Substitutions in a minibinder against a DUF1840 domain-containing protein

The target was a DUF1840 domain-containing protein from Burkholderiales.

Target sequence: MLYKFKSKAGADVIMLQPHGDQALQVLGREPSTTGIFQLSDLPSLIQRAEAAIADEQSAQERAQAEAQAEGRKPPARPEVALRQRLWPLLELMRAAAAAQADVTWGV

Starting binder sequence: SAEAVNRLAVRILERGLRLIMAGELTEAEMKRELQRAHREATRAVRRELRASSDPRDRFIIRQFMHNVLIVLGDLLDLHRALQRAAQ

Folding the sequences together gives this model.
């Protein structure tokens, strides 16, 4: 199953189900095959996405510093970082907010 | 148009997902199928970019291609994970 996040304001954002589930959880939403980010919610959703990306960056930097202090290699990380996967959805939400439009999926 | 590229991209990615979930392809066969999907998406993007002079439409078409490339990589990773789990 693919998530397809849509808005008239921008390009659709496609994710495999596990990655779309993760994105929704990061945004404070229960994973669902259908849904809507209403225009009124977009500012807070954008803020959540930005915070999650910043938190991942800080966590990775801390883990790297701790491993280096102990003389170990840094922990393995996914080849596609959360910021790379979430960024297109963040861009879509930003475009939707600017155009005063909703973001939908599954409908 | 951007909508035409979008419809094709969804079909390509759903077909790739179905092939992976069927579990009948080796990694080499899956890589060839994903390369074929990549070429099909690239041709569609080039066709739609040649047909459009609207800068906003052209930007959206390019964004679809970028997202498609990420998801094609994710499909390969999923296939590898399922292959490991089947052993």
């Amino acid at each position: 199953m693919l998530y397809k996040f849509k808005s008239k304001a921008g390009a659709d954002v496609i994710m495999l189900q596990p990655h779309g589930d993760q994105a929704l959880q990061v945004l404070g939403r229960e994973p669902s095959t259908t849904g809507i980010f209403q225009l009124s919610d977009l500012p807070s959703l954008i803020q959540r996405a930005e915070a999650a990306i910043a938190d991942e960056q800080s966590a990775q930097e801390r883990a790297q510093a701790e491993a280096q202090a102990e003389g170990r290699k840094p922990p393995a990380r996914p080849e596609v970082a959360l910021r790379q996967r979430l960024w297109p959805l963040l861009e879509l939400m930003r475009a939707a907010a600017a155009a005063q439009a909703d973001v939908t999926w599954g409908v | 148009s951007a909508e035409a590229v979008n419809r094709l991209a969804v079909r390509i990615l759903e077909r790739g997902l179905r092939l992976i979930m069927a579990g009948e392809l080796t990694e080499a066969e899956m890589k060839r199928e994903l390369q074929r999907a990549h070429r099909e998406a690239t041709r569609a993007v080039r066709r739609e970019l040649r047909a459009s002079s609207d800068p906003r439409d052209r930007f959206i078409i390019r964004q679809f291609m970028h997202n498609v490339l990420i998801v094609l990589g994710d499909l390969l990773d999923l296939h590898r994970a399922l292959q490991r789990a089947a052993q």

All structures and outcomes were predicted by computation, and none was measured in an assay.

The Asn67Lys substitution, in helix 3 of the binder, sharply lowered predicted affinity relative to the starting design, which remained the reference. Asn67 had rested against target Val13 and Ile14 and hydrogen-bonded to the Ile14 backbone. The mutant could not be placed reliably, suggesting that a long, charged side chain fitted poorly against this target strand.

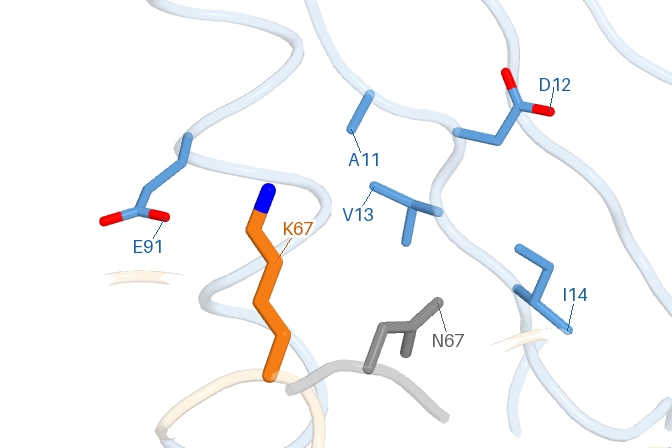
Asn67Lys, with the old side chain in gray, the new one in orange and target residues, including Val13 and Ile14, in blue. Dashes in these pictures mark polar contacts in a single prediction; a bond that most other predictions lack is treated as absent in the text.

With Ile60Met and Phe64Gly together, computed binding went far down. Both original helix 3 residues had contacted target Ala11, with Phe64 also reaching Asp12, and no dependable complex emerged without them. Glycine may have weakened the helix or removed too much packing surface, but the substitutions were not tested separately.

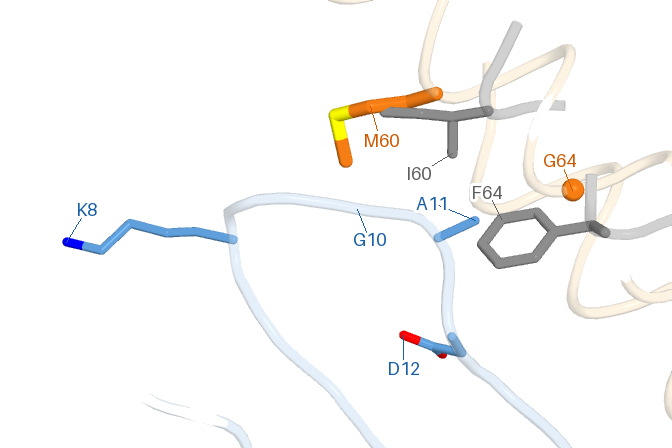
Ile60Met and Phe64Gly near target Ala11 and Asp12.

Asp74Tyr, also in helix 3, caused a large fall in predicted affinity. The aspartate had lain against target Leu16 and His19, forming a hydrogen bond to His19 and a salt bridge to Arg85. A bulky, neutral tyrosine could not supply that charge pairing, which may explain why the binding mode became uncertain.

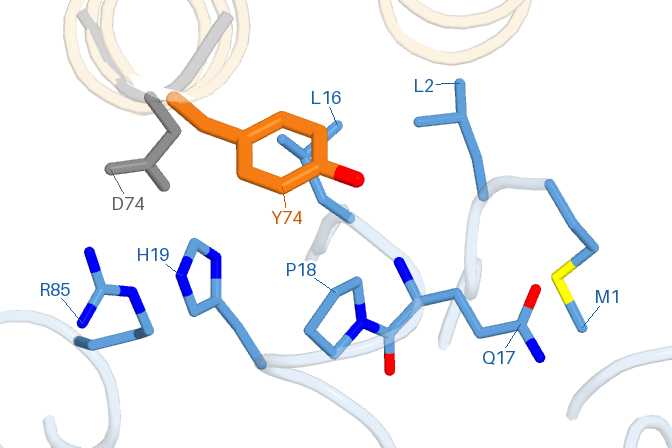
Asp74Tyr overlaid on the reference pose, with target Leu16, His19 and Arg85.

Replacing Gln63 in helix 3 (Gln63Ile) raised predicted affinity greatly. Glutamine had only grazed target Ala11 and Glu91, whereas isoleucine packed against Trp87, Pro88 and Glu91 on a target helix. Binder Phe59 and His66 also gained contact with Trp87, and His66 formed a hydrogen bond to the target Gln84 backbone. A nonpolar side chain probably suited the tryptophan and proline rings better than an amide did. This mutant became the reference.

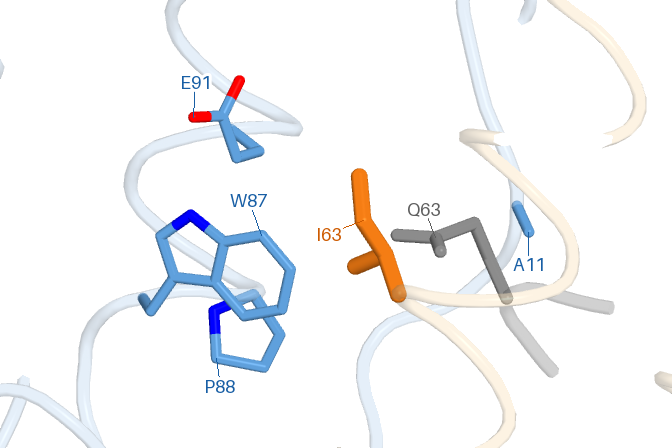
Gln63Ile with target Trp87, Pro88 and Glu91.

On this background, Leu75Glu sent computed binding steeply down. Leu75, in helix 3, had made a hydrophobic contact with target Leu16, and the mutant had no well-defined position on the target. The likely cost was placing a charge against a nonpolar side chain.

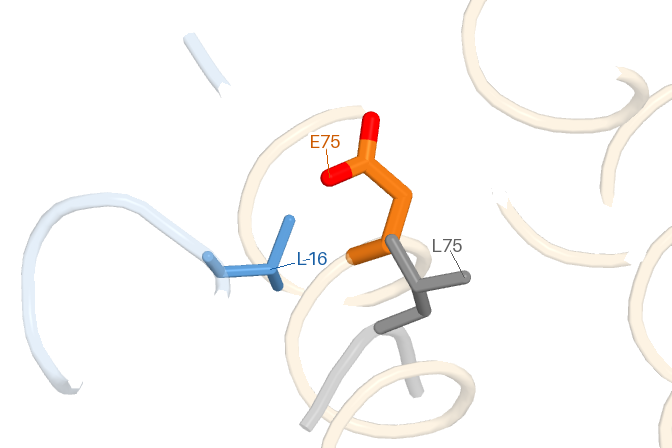
Leu75Glu beside target Leu16.

In the helix 1 mutant Glu14Leu, predicted affinity fell markedly. The glutamate had only brushed target Leu2 and Lys4 in the reference, yet the mutant gave no reliable complex. Such marginal contacts did not explain the size of the loss.

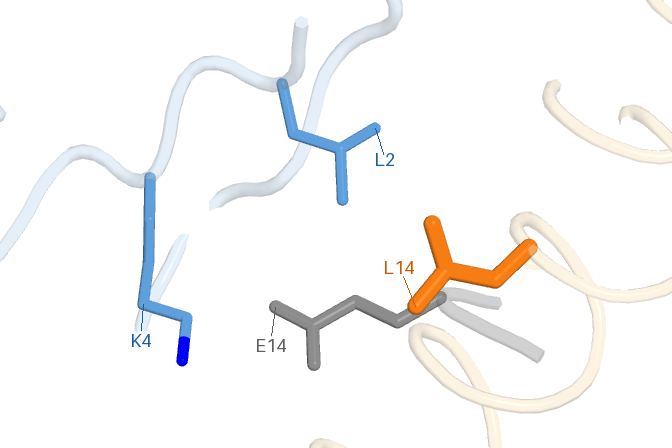
Glu14Leu with target Leu2 and Lys4.

Ile63Val left computed binding about level, and the reference kept isoleucine. Valine met the same target residues, Trp87, Pro88 and Glu91, so a smaller branched hydrophobe appeared sufficient for this patch.

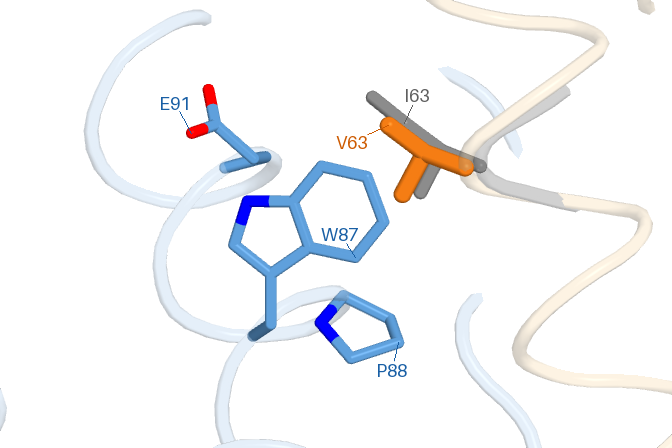
Ile63Val with target Trp87, Pro88 and Glu91.

Asn67Tyr brought a steep fall in predicted affinity. Tyrosine kept the hydrogen bond to the target Ile14 backbone and a contact with Pro88, but lost the packing against Val13 and Ile14, and the binder shifted. Binder Leu13 and Leu17 now reached target Leu16, and binder Arg56 formed a salt bridge with Glu91. Meanwhile, binder Asn6 lost its hydrogen bond to target Asp12, Leu17 left target Met1, and Phe59 left target Glu91. The ring was probably too large for the original arrangement.

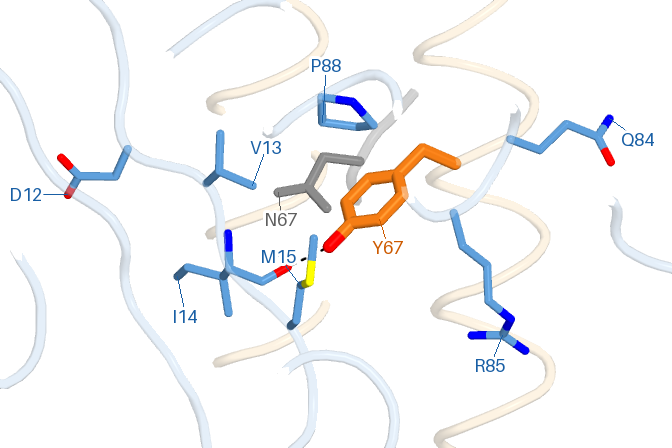
Asn67Tyr with target Val13, Ile14 and Pro88.

Phe59Tyr, in helix 3, made little difference to predicted affinity and was not retained. Either ring lay against target Trp87 and Glu91, and the hydroxyl added a hydrogen bond to Glu91. That bond may have done no more than replace bonds to water.

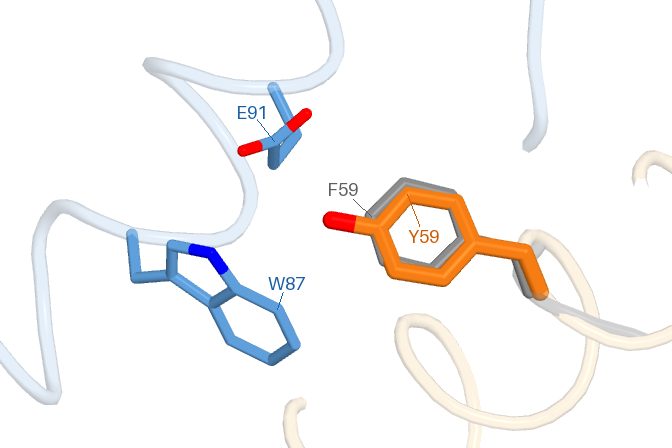
Phe59Tyr beside target Trp87 and Glu91.

With Ile20Val, in helix 1, computed binding went up, and the substitution was carried forward. Neither side chain made consistent contact with the target, so the interface offered no direct explanation.

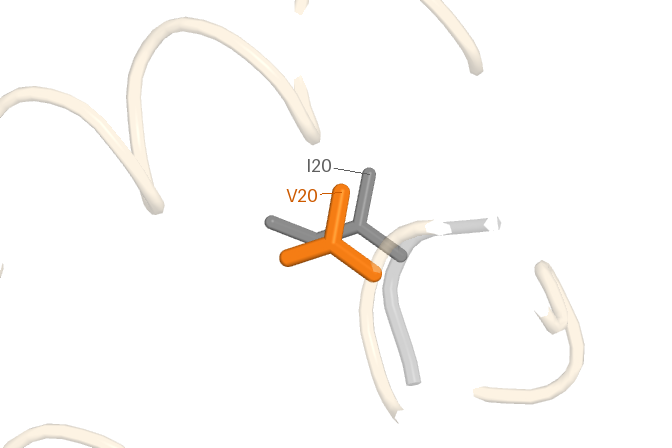
Ile20Val, with no target residue near enough to be drawn.

Leu17Tyr and Asp77Asn together raised predicted affinity, and both entered the reference. In helix 1, tyrosine preserved the leucine's contacts with target Met1 and Leu2, while reaching Leu16 and hydrogen-bonding to the Met1 backbone. In helix 3, Asp77 had sat near the like-charged target Glu79, which the neutral asparagine touched only lightly. Binder Val10 and Leu78 gained contact with target Asp12 and Leu16, respectively, while binder Asn67 stopped packing against Ile14 and Val71 against Leu16. The added bond, relief of repulsion or both could have contributed.

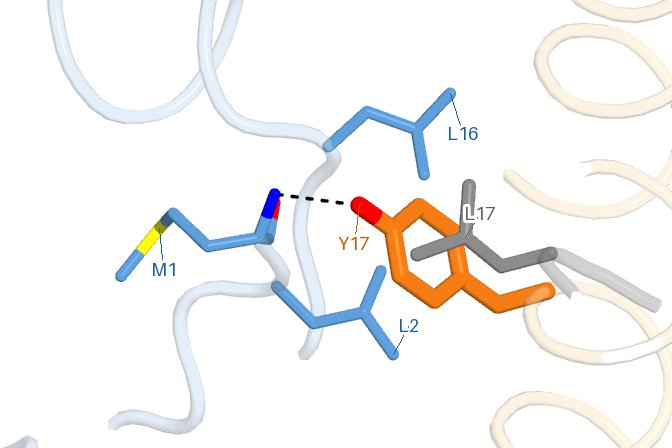
Leu17Tyr with target Met1, Leu2 and Leu16.

When Asp74Tyr was made in this reference, computed binding again went far down. The aspartate had still engaged target Leu16, His19 and Arg85, and the mutant found no convincing orientation. The intervening substitutions evidently did not make those interactions dispensable.

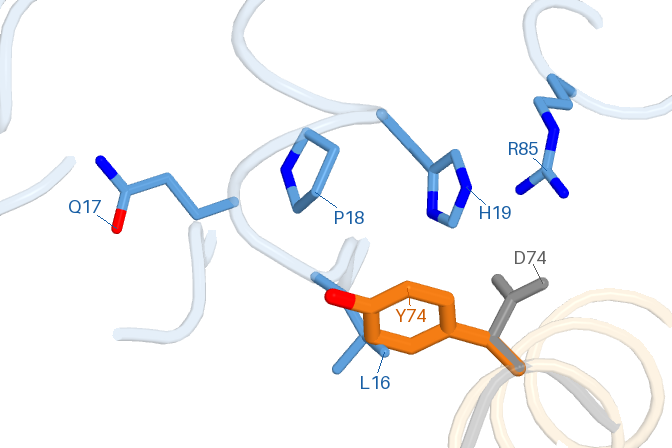
Asp74Tyr superimposed on the reference pose, near target Leu16, His19 and Arg85.

For His66Phe, in helix 3, predicted affinity was essentially unchanged, and histidine stayed. Phenylalanine gave up the hydrogen bond to the target Gln84 backbone but still covered Gln84, Trp87 and Pro88. Ring packing may therefore have mattered more here than the bond.

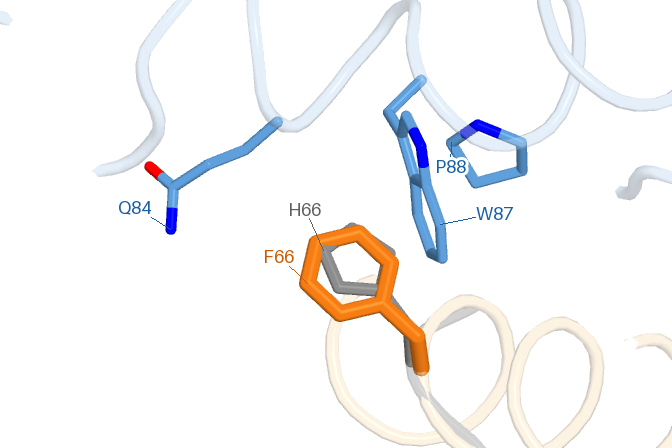
His66Phe with target Gln84, Trp87 and Pro88.

Combining Leu13Trp with Asn67Ile lowered predicted affinity greatly. Leu13, in helix 1, had packed against target Ile14, while Asn67 had bonded to the backbone of that residue and contacted Pro88. The mutant could not be positioned with confidence. Crowding by tryptophan and the inability of an isoleucine side chain to hydrogen-bond were both plausible causes.

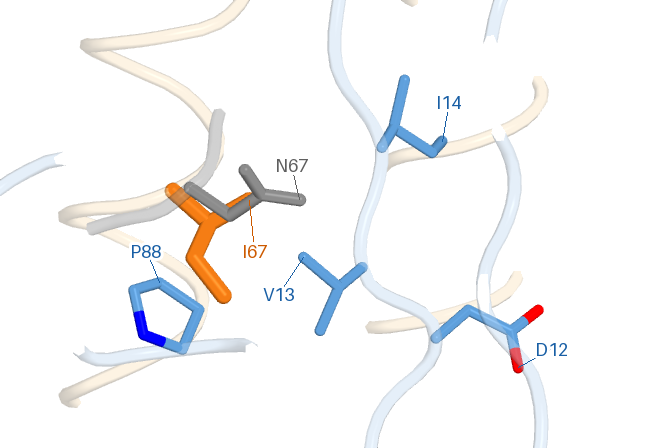
Asn67Ile overlaid on the reference pose, with target Val13, Ile14 and Pro88.

Phe64Val moved computed binding up and was adopted into the reference. Phenylalanine had packed against Ala11 in a target loop, which valine scarcely reached. Binder Asn6 gained contact with Ala11 and lost a hydrogen bond to target Asp12, although it was bonded to the Asp12 backbone in the resulting complex. The smaller side chain may have let helix 1 settle against the loop, but the contacts did not establish this.

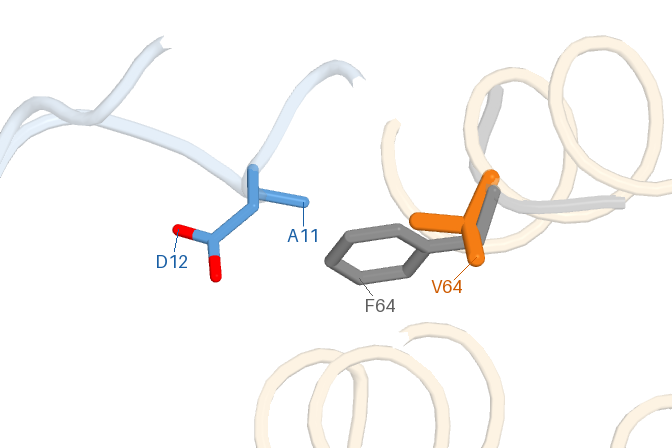
Phe64Val near target Ala11 and Asp12.

After Glu14Met, predicted affinity held steady, and the reference kept glutamate. A salt bridge to target Lys4, present in this background, was exchanged for packing against Leu2. The charge thus seemed dispensable here, and the earlier leucine result could not simply be attributed to its removal.

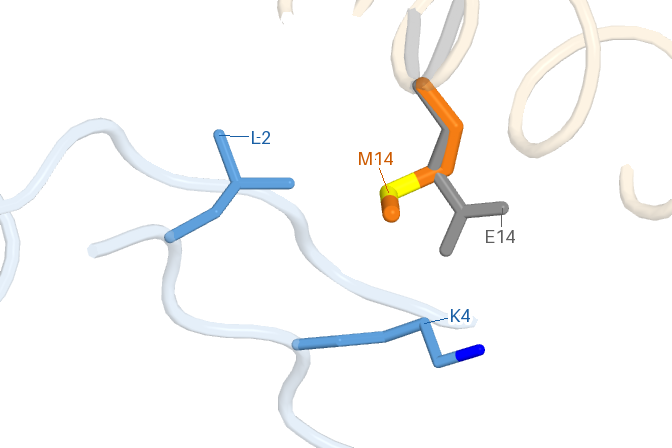
Glu14Met with target Leu2 and Lys4.

In the double mutant His66Arg and Asn67Leu, computed binding went down. Arginine retained only target Trp87 among the histidine's partners, and leucine touched target Val13 and Pro88. The hydrogen bonds to the target Gln84 and Ile14 backbones both disappeared, as did one that binder Asn77 had by then formed with target Glu79. The loss could not be assigned to either substitution alone.

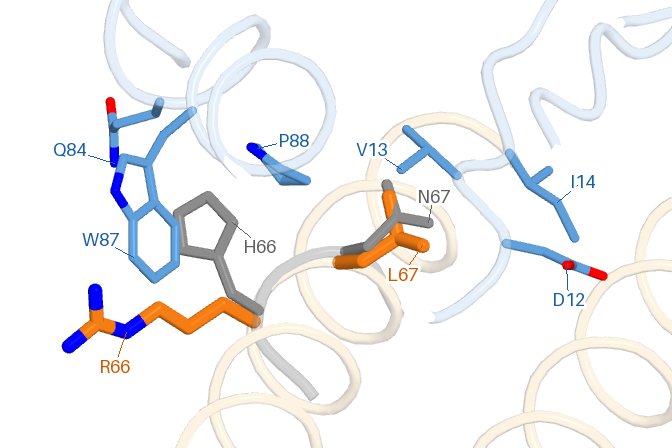
His66Arg and Asn67Leu with target Val13, Ile14, Gln84, Trp87 and Pro88.

Pairing Asn6Lys with Phe59Met had no appreciable effect on predicted affinity, and neither was kept. Lysine stayed against target Ala11 but lacked the asparagine's packing and backbone hydrogen bond at Asp12. Methionine held target Glu91 but not Trp87, and binder Ile70 lost contact with target Gln84. These interactions were perhaps minor, or their loss was offset.

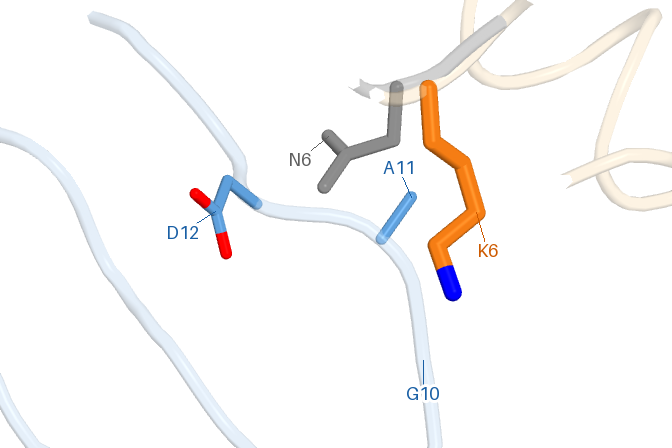
Asn6Lys near target Gly10, Ala11 and Asp12.

Asn67Phe drove computed binding sharply down. Asparagine had bonded to the target Ile14 backbone and rested on Pro88, whereas the mutant yielded no trustworthy complex. Phenylalanine had nearly the bulk of tyrosine and no polar group, which probably made it a poor fit beside the strand.

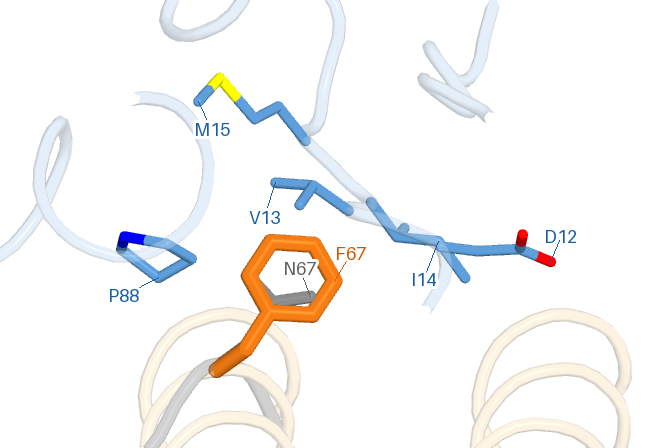
Asn67Phe superimposed on the reference pose, with target Val13, Ile14 and Pro88.

The best design of the series carried Leu17Tyr, Ile20Val, Gln63Ile, Phe64Val and Asp77Asn. Its predicted affinity was far above that of the starting design, and its interface was modelled with confidence.

Final binder sequence: SAEAVNRLAVRILERGYRLVMAGELTEAEMKRELQRAHREATRAVRRELRASSDPRDRFIIRIVMHNVLIVLGDLLNLHRALQRAAQ

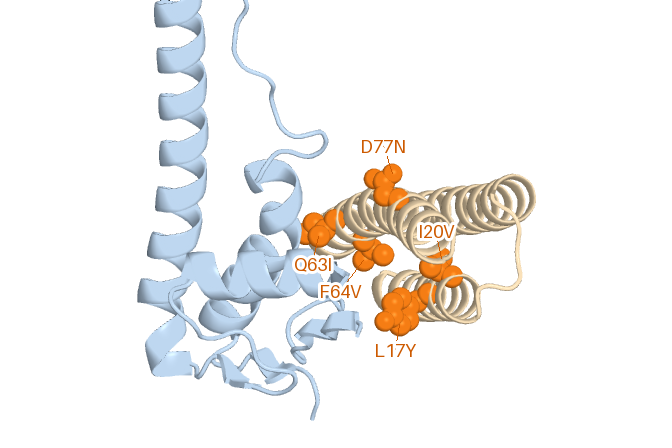
The whole final complex, with the target in pale blue, the binder in pale orange and side chains that differ from the start as orange spheres.

Overall, the predictions favored a binder whose helix 3 combined polar anchors with hydrophobic packing. The anchors were a compact asparagine at 67, bonded to the target Ile14 backbone, and an aspartate at 74, paired with target His19 and Arg85. The packing came from isoleucine or valine at 63 against target Trp87 and Pro88, a ring such as histidine or phenylalanine at 66, and leucine at 75 against target Leu16. Valine was preferred to phenylalanine at 64 and, for unclear reasons, to isoleucine at 20. Tyrosine at 17, reaching target Met1, and neutral asparagine at 77, beside target Glu79, were favored as a pair.

Binder positions 6 and 59 tolerated the alternatives tried, and position 14 accepted methionine although leucine fared badly in an earlier background. The predictions disfavored tyrosine at 74, a negative charge at 75, polar glutamine at 63, glycine at 64 combined with methionine at 60, and every mutant that replaced Asn67.